# An antibody against a Roseivirga peptidase S12 Pab87-related domain

A lysine on one of the target's helices lies where the starting antibody's two chains meet, between light-chain aspartates and a heavy-chain leucine. The target is a Peptidase S12 Pab87-related C-terminal domain-containing protein from Roseivirga.

Target sequence: MKTNQKQQTIRVSLFTLIAIALFQFGGQAQSKQEQGITVPKKTMKAYVGSYEMQKDTFLKIEIEKNNLQAVGPDEKVYELVPITNSRFFLKAFGVDIEFVKNDKDKITKLLMIREDGQQLEAIRVDED

Starting antibody Fv: VH: QITLKESGPTLVKPTQTLTLTCTVSGFRLMLFVVHWIRQPPGKALEWLGVIFVGGKKYYNAAFMSRLTITKDNSKNQVVLTMNNMDPVDTATYYCAREKDAILAGAYWGQGTLVTVSS VL: DIQMTQSPSSLSASVGDRVTITCKASQDIDDDLAWYQQKPGKAPKLLIYDADNRATGVPDRFSGSGYGTDFTFTISSLQPEDIATYFCQQYYSDPRTFGQGTKLEIK

Structure prediction before any mutation:
Amino acid sequence: MKTNQKQQTIRVSLFTLIAIALFQFGGQAQSKQEQGITVPKKTMKAYVGSYEMQKDTFLKIEIEKNNLQAVGPDEKVYELVPITNSRFFLKAFGVDIEFVKNDKDKITKLLMIREDGQQLEAIRVDED
Amino acid sequence: QITLKESGPTLVKPTQTLTLTCTVSGFRLMLFVVHWIRQPPGKALEWLGVIFVGGKKYYNAAFMSRLTITKDNSKNQVVLTMNNMDPVDTATYYCAREKDAILAGAYWGQGTLVTVSS
Amino acid sequence: DIQMTQSPSSLSASVGDRVTITCKASQDIDDDLAWYQQKPGKAPKLLIYDADNRATGVPDRFSGSGYGTDFTFTISSLQPEDIATYFCQQYYSDPRTFGQGTKLEIK
């Protein structure tokens, strides 16, 4: 069993409890691992690009067959499961990816958000 | 400056295998998607296939049985191999790179004419 | 495969004219459509992507519009250097496919 999902936030817990009841338990998959939402392709196109995690170290975001995926510095491909139109679950590492807009509505970075709330920032680069 | 340049034989005989190399400079091949496209003389462009950042490949089904695309990120090279060449395969062959959210060919090589004749 | 049908196949216009070329997809491709210019002996040059976005460095006289199956490419005021063949291309699904081209001449 038993793993109960978090009950720490009433607002989040209400939505999370409904989803978890449908998918965690014997007859259900983990929501972050198995069930993403549908994100419009035009929205996902805006996220495609290279994001620098540290000097000369990049996370590349690309679309393949109508899904976003990440290619790490190790050149391996990692699945991104959509949680919201701007937030995705990086399944292989158990972290969220959040695409961030500036005040001109342009995607300028992403955040890798760990379960403990720690964040790593990767800045979008213009390779041209 | 971003460049792509196709190189390889300009004349092959029917049934031979064509190998073309796209050598890139001005960008890191490991970060960008590259396509191969050809244009028979006086005809429309034909998409041959694509190699993604992580090395996954997709081919036009019309050519899939004869076509292989590979790359070597350390050499900045994308390689097209096409088996069993026929005179109808005479064309100018191009490699092209996507640019971020532009999923179309933003940068093209100059092309190389390959003639297939007995 | 998605067939791209361009019209006209060729056209002749004067400097300063407004030129319109159309491209029709055999099925819905959203806005996943590009327009290219190709001059004799040269590689194609991307002008318009996602139906209505100009590529970097492309003059304002070039524009595109459309969604779904019907797409239009416009040169608002034709210049002598615009002599070329123009192609549409869909990238909605594989294989990516190109129109047959429109040869533009200036008179």

That lysine is K45, with residues numbered sequentially along each chain rather than by an antibody scheme. All structures and binding changes here come from a model's assessment of each variant's predicted interface, not from measurement.

## The heavy-chain loops and the lysine-rich helix

What happens with heavy-chain F52I and R97H?

They are predicted to destabilize the complex greatly. F52 rests against target E64 and E62, and R97 forms a salt bridge with target D128. The mutant cannot be placed reliably, so any loss of these contacts is an inference.

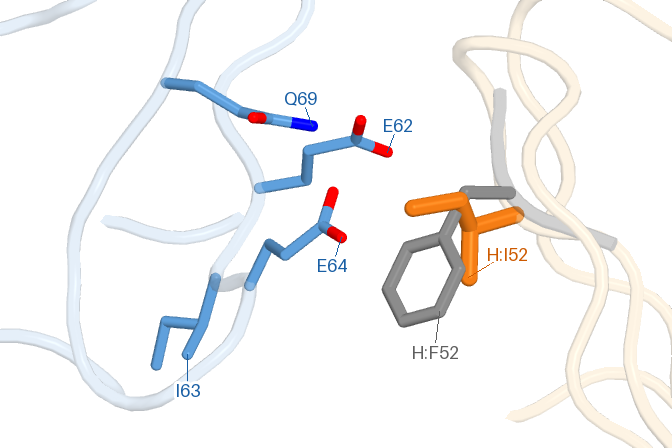
Heavy-chain F52I near target E62 and E64, with the old side chain gray, the new one orange and target residues blue. The close-ups each come from a single predicted structure, whose polar contacts are dashed; the text goes by what most predictions agree on, which may be fewer bonds.

How do light-chain D31T and D50S fare?

The modelled interaction gets weaker. The aspartates pair with target K42 and K45, respectively. Neutral replacements probably give up that attraction, though the new pose is uncertain.

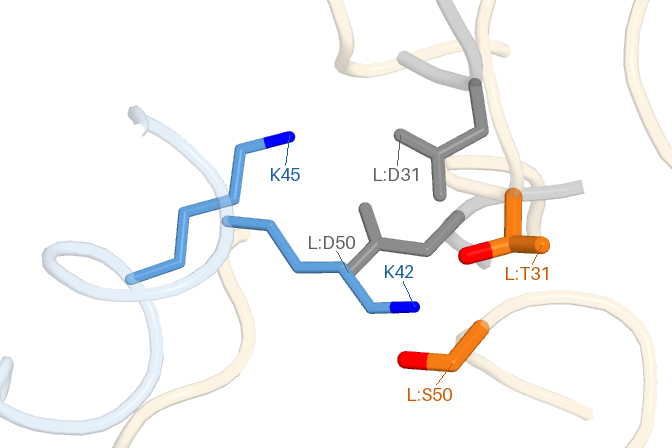
Light-chain D31T and D50S beside target K42 and K45.

What about heavy-chain F32Y and A101E?

A large predicted gain makes this mutant the current lead. Y32 only grazes target E127, where F32 packs, while E101 lies against target K45, which alanine hardly reaches. A longer, acidic side chain plausibly suits this basic helix, but neither change is tested alone.

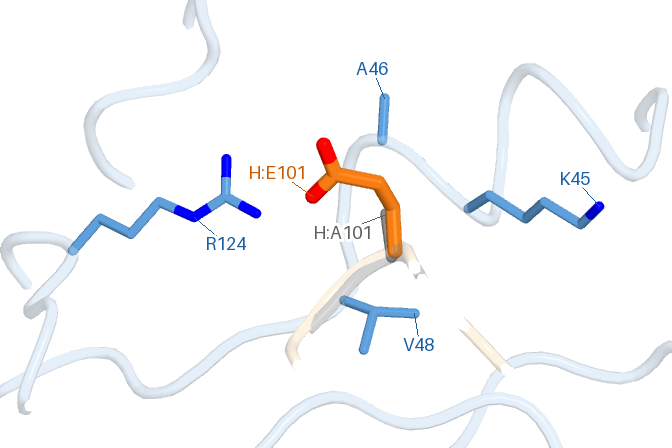
Heavy-chain A101E near target K45 and R124, with the old binder overlaid on the new pose.

What follows from heavy-chain F27K and V33Y?

The predicted loss is large. Position 27 stays peripheral, and Y33 gains packing on target E62 and a hydrogen bond to the I63 backbone. However, heavy-chain R28 loses its salt bridge to target E127, and heavy-chain L31 leaves target F58 and K60, suggesting a disturbed loop.

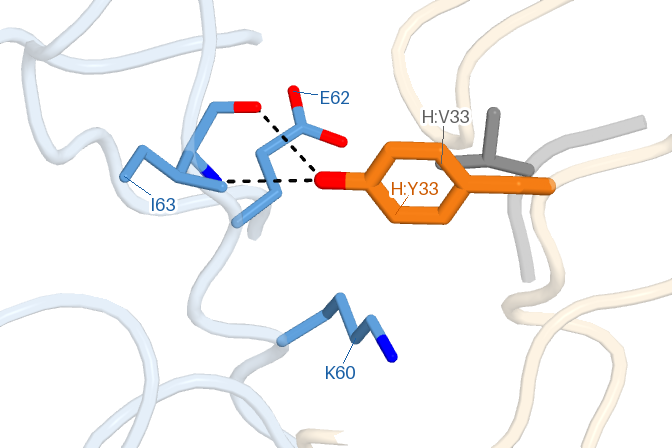
Heavy-chain V33Y beside target K60, E62 and I63.

How does the complex respond to heavy-chain R28H with light-chain D50Q?

It is predicted to be much less stable. R28 pairs with target D56 and E127, and D50 with target K45. Losing those charges may matter, but there is no trustworthy pose to check.

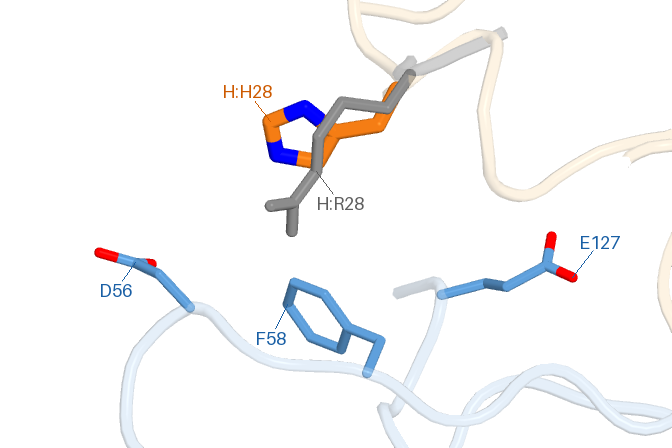
Heavy-chain R28H near target D56, F58 and E127.

And heavy-chain Y32G with light-chain D31E?

These are predicted to stabilize the complex, and both join the current lead. G32 gives up only glancing contacts. The longer E31 lies along target K42 and moves its salt bridge from there to K45. Heavy-chain L29 and M30 replace L31 against target F58 and K60, perhaps because glycine lets the loop resettle.

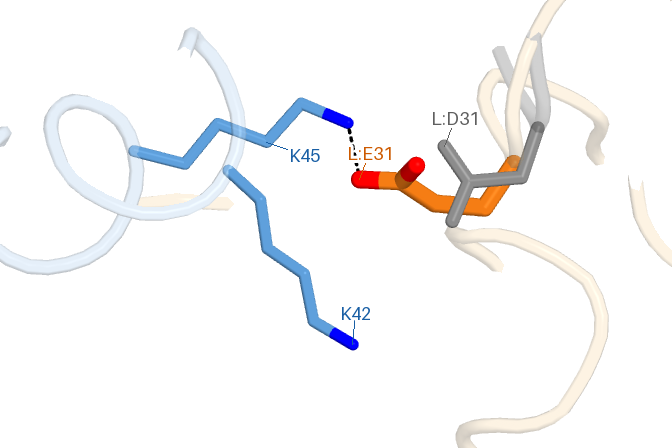
Light-chain D31E with target K42 and K45.

What do heavy-chain E101G and L103F do?

The modelled interaction gets much weaker. F103 keeps leucine's contact with target K45 and adds K41 and I63, but G101 hardly reaches K45. The rearranged contacts of heavy-chain L29 and M30 also disappear.

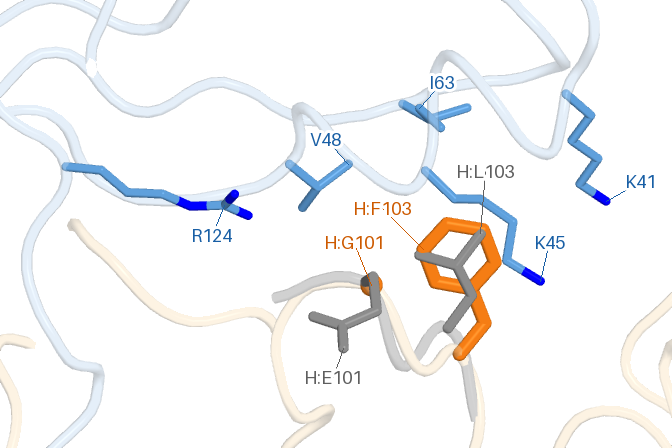
Heavy-chain E101G and L103F among target K41, K45, V48 and I63.

What if heavy-chain R28L and Y107R accompany light-chain D50E and Y91F?

A large predicted loss follows. In the current lead, R28 and Y107 hydrogen-bond to the target's tail at E127 and D128, D50 pairs with target K45, and Y91 skims the helix. Without a dependable new pose, the cause stays open.

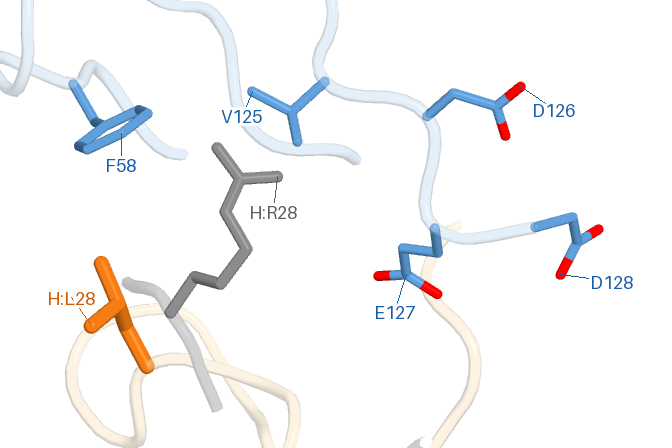
Heavy-chain R28L near target F58, E127 and D128.

## The strands and the acidic tail

How do heavy-chain V53L and L103F work out?

They are predicted to destabilize the complex strongly. L53 loses valine's packing and backbone hydrogen bond with target E62. F103 spreads onto target V48 and I63, while light-chain E31 loses its bridge to target K45. Extra bulk may fit poorly at either site.

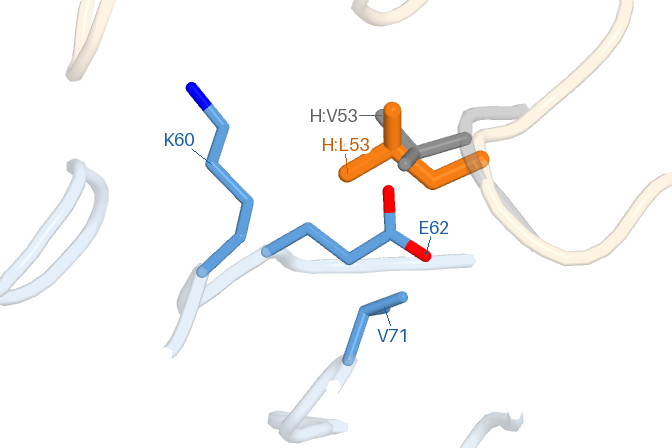
Heavy-chain V53L beside target K60, E62 and V71.

What comes of heavy-chain L29V with light-chain S93D?

The result is a predicted gain, and both are carried forward. V29 keeps target E127 but leaves F58, and heavy-chain I2 now meets target E127. Neither S93 nor D93 makes a lasting contact, so the contacts explain little.

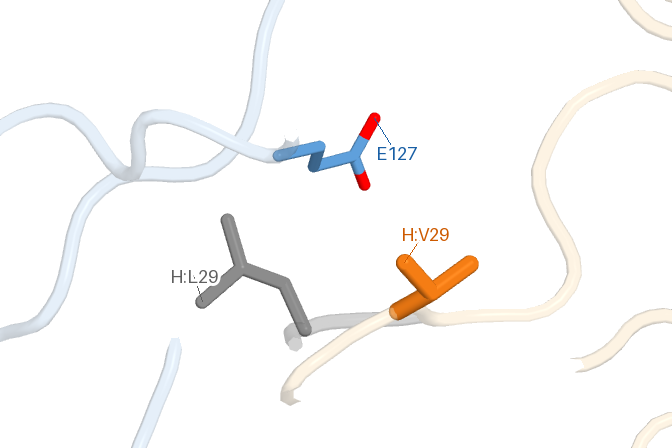
Heavy-chain L29V by target E127, with the old binder overlaid on the new pose.

What about heavy-chain V29R, F52L and G54W with light-chain Y91D?

The modelled interaction weakens sharply. R29 hydrogen-bonds to the backbone of the target's tail, W54 covers the strands from target E62 to V77, and D91 stays marginal. Yet target E62 loses G54's backbone hydrogen bond and F52's packing, which the wider coverage may not repay.

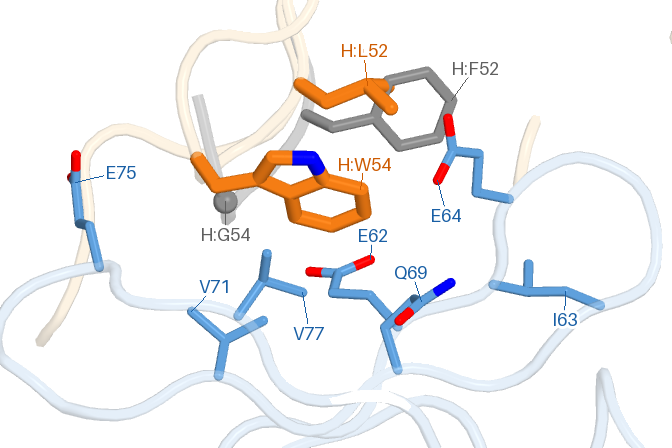
Heavy-chain G54W and F52L among target E62, E64, V71 and V77.

Where do heavy-chain M30S and G32Y lead?

They bring a predicted loss. S30 trades methionine's packing on target F58 and K60 for a hydrogen bond to target E75, which loses its bond to heavy-chain N73. Y32 now rests on target K60 and E127, apparently without compensating.

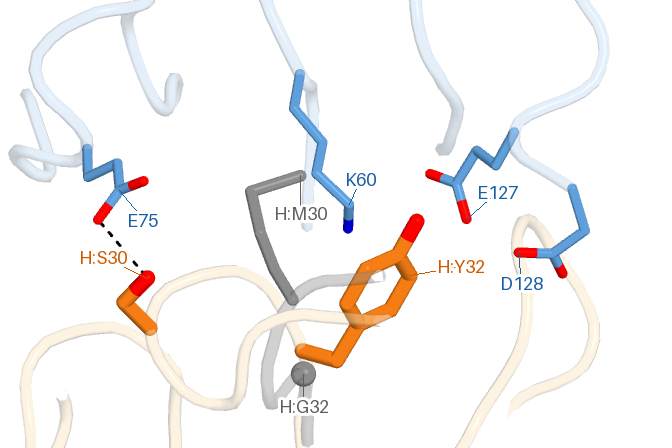
Heavy-chain M30S and G32Y near target K60, E75 and E127, with the old binder overlaid on the new pose.

## The helix and its neighbouring strands

What is the effect of heavy-chain E101Y with light-chain Y91W?

The predicted loss is large. Y101 only brushes target K45, where glutamate packs, and W91 remains at the fringe of target K41. Light-chain D50 also stops packing against target K45, so the larger rings may loosen the fit around that lysine.

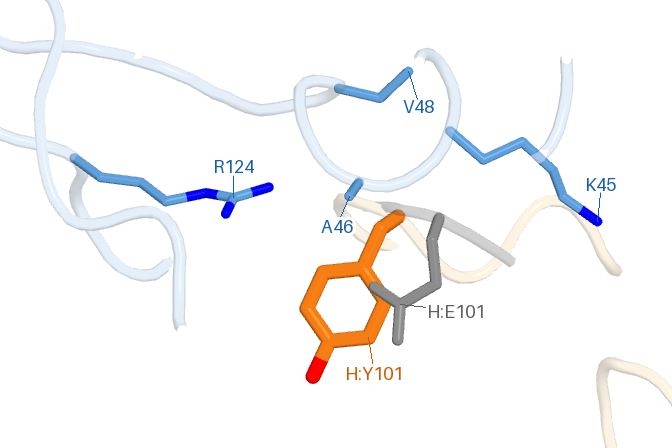
Heavy-chain E101Y near target K45, V48 and R124.

How do heavy-chain V29M and E101D fare with light-chain D32I and D94R?

Together they are predicted to destabilize the complex greatly. M29 adds contacts with target S50, F58 and V125, while the shorter D101 shifts from target K45 to V48. The light-chain changes remove salt bridges to target K41, K45 and K65, a likely cost.

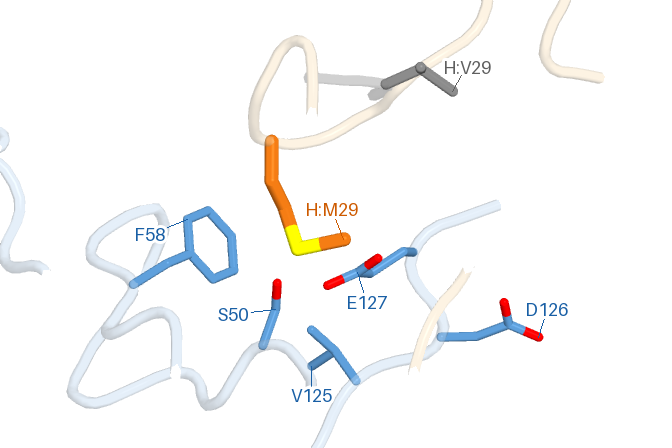
Heavy-chain V29M among target S50, F58, V125 and E127, with the old binder overlaid on the new pose.

What happens when heavy-chain F52Y and G105A accompany light-chain D30G and D50N?

The modelled interaction gets stronger, and this mutant becomes the current lead. Y52 preserves the ring against target E62 and E64, and N50 swaps the salt bridge to target K45 for a hydrogen bond. Positions 105 and 30 have no stable contact before or after. Heavy-chain R28 gains a bridge to target D56, and heavy-chain V29 and D100 gain packing, so the benefit may be indirect.

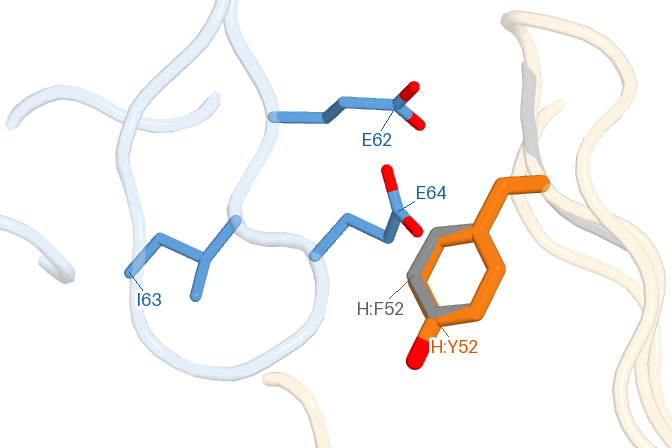
Heavy-chain F52Y beside target E62, I63 and E64.

What of heavy-chain V53L and E101Y with light-chain E31D and Y92V?

These produce a large predicted loss. L53 keeps valine's contacts this time, but Y101 gives up glutamate's current salt bridge to target R124. D31 lets go of target K42, and V92 loses the backbone hydrogen bonds to target K41 and N66.

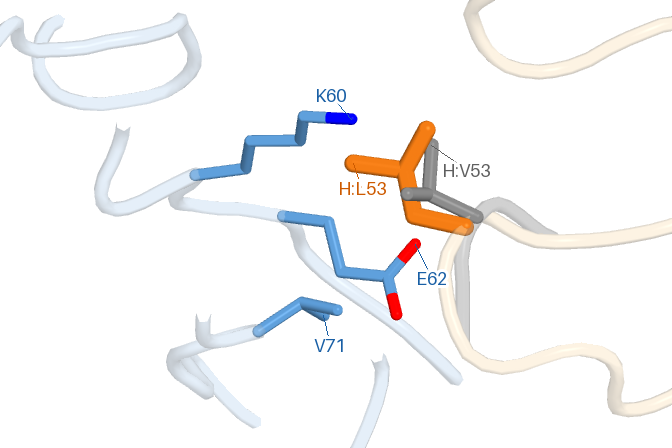
Heavy-chain V53L with target K60, E62 and V71.

And heavy-chain R97F with light-chain Y91E?

The modelled interaction becomes much weaker. F97 removes a positive charge near target K60, but also the salt bridge to target E127, and finds no steady partner. E91, like the tyrosine, only skims target K41. The lost bridge may outweigh any relief from repulsion.

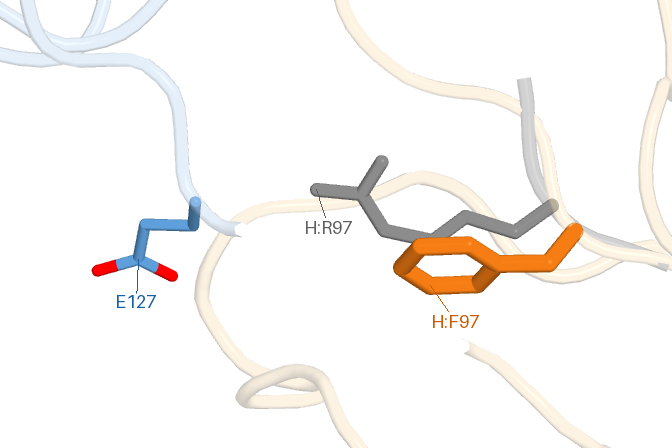
Heavy-chain R97F near target E127.

## The whole interface

The best design shows a large predicted gain over the start. It carries heavy-chain L29V, F32G, F52Y, A101E and G105A, and light-chain D30G, D31E, D50N and S93D.

Its sequence: VH: QITLKESGPTLVKPTQTLTLTCTVSGFRVMLGVVHWIRQPPGKALEWLGVIYVGGKKYYNAAFMSRLTITKDNSKNQVVLTMNNMDPVDTATYYCAREKDEILAAAYWGQGTLVTVSS VL: DIQMTQSPSSLSASVGDRVTITCKASQDIGEDLAWYQQKPGKAPKLLIYNADNRATGVPDRFSGSGYGTDFTFTISSLQPEDIATYFCQQYYDDPRTFGQGTKLEIK

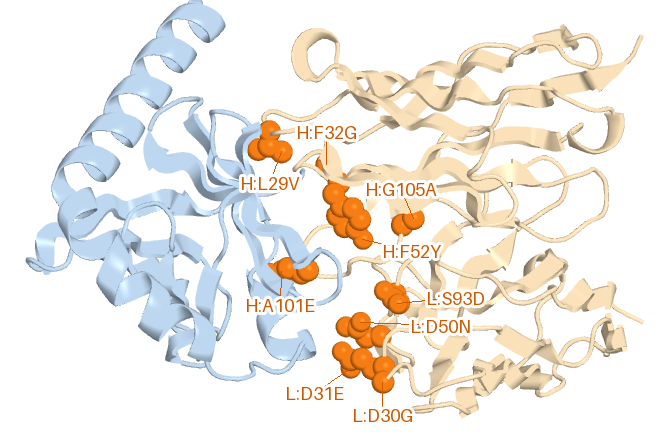
The final complex, with the target pale blue, the binder pale orange and side chains that differ from the start as orange spheres.

Every mutant combines changes, so preferences at single positions are inferences. The predictions favor acids facing the target's basic side: light-chain E31 and D32 at target K41, K42 and K45, light-chain D93 at target K65, and heavy-chain E101 at target R124. Neutral asparagine is accepted at light-chain 50. Toward the target's acidic E52, D56 and E127, they favor heavy-chain arginines at 28 and 97.

On the strands around target K60, E62 and E64, they favor heavy-chain methionine at 30, an aromatic ring at 52, and compact V53 and G54 with their backbone hydrogen bonds. They disfavor extra bulk at heavy-chain 53, 54 or 103, replacing light-chain Y91 despite its faint contacts, and trading the salt bridges of light-chain D32 or heavy-chain R97 for nonpolar side chains.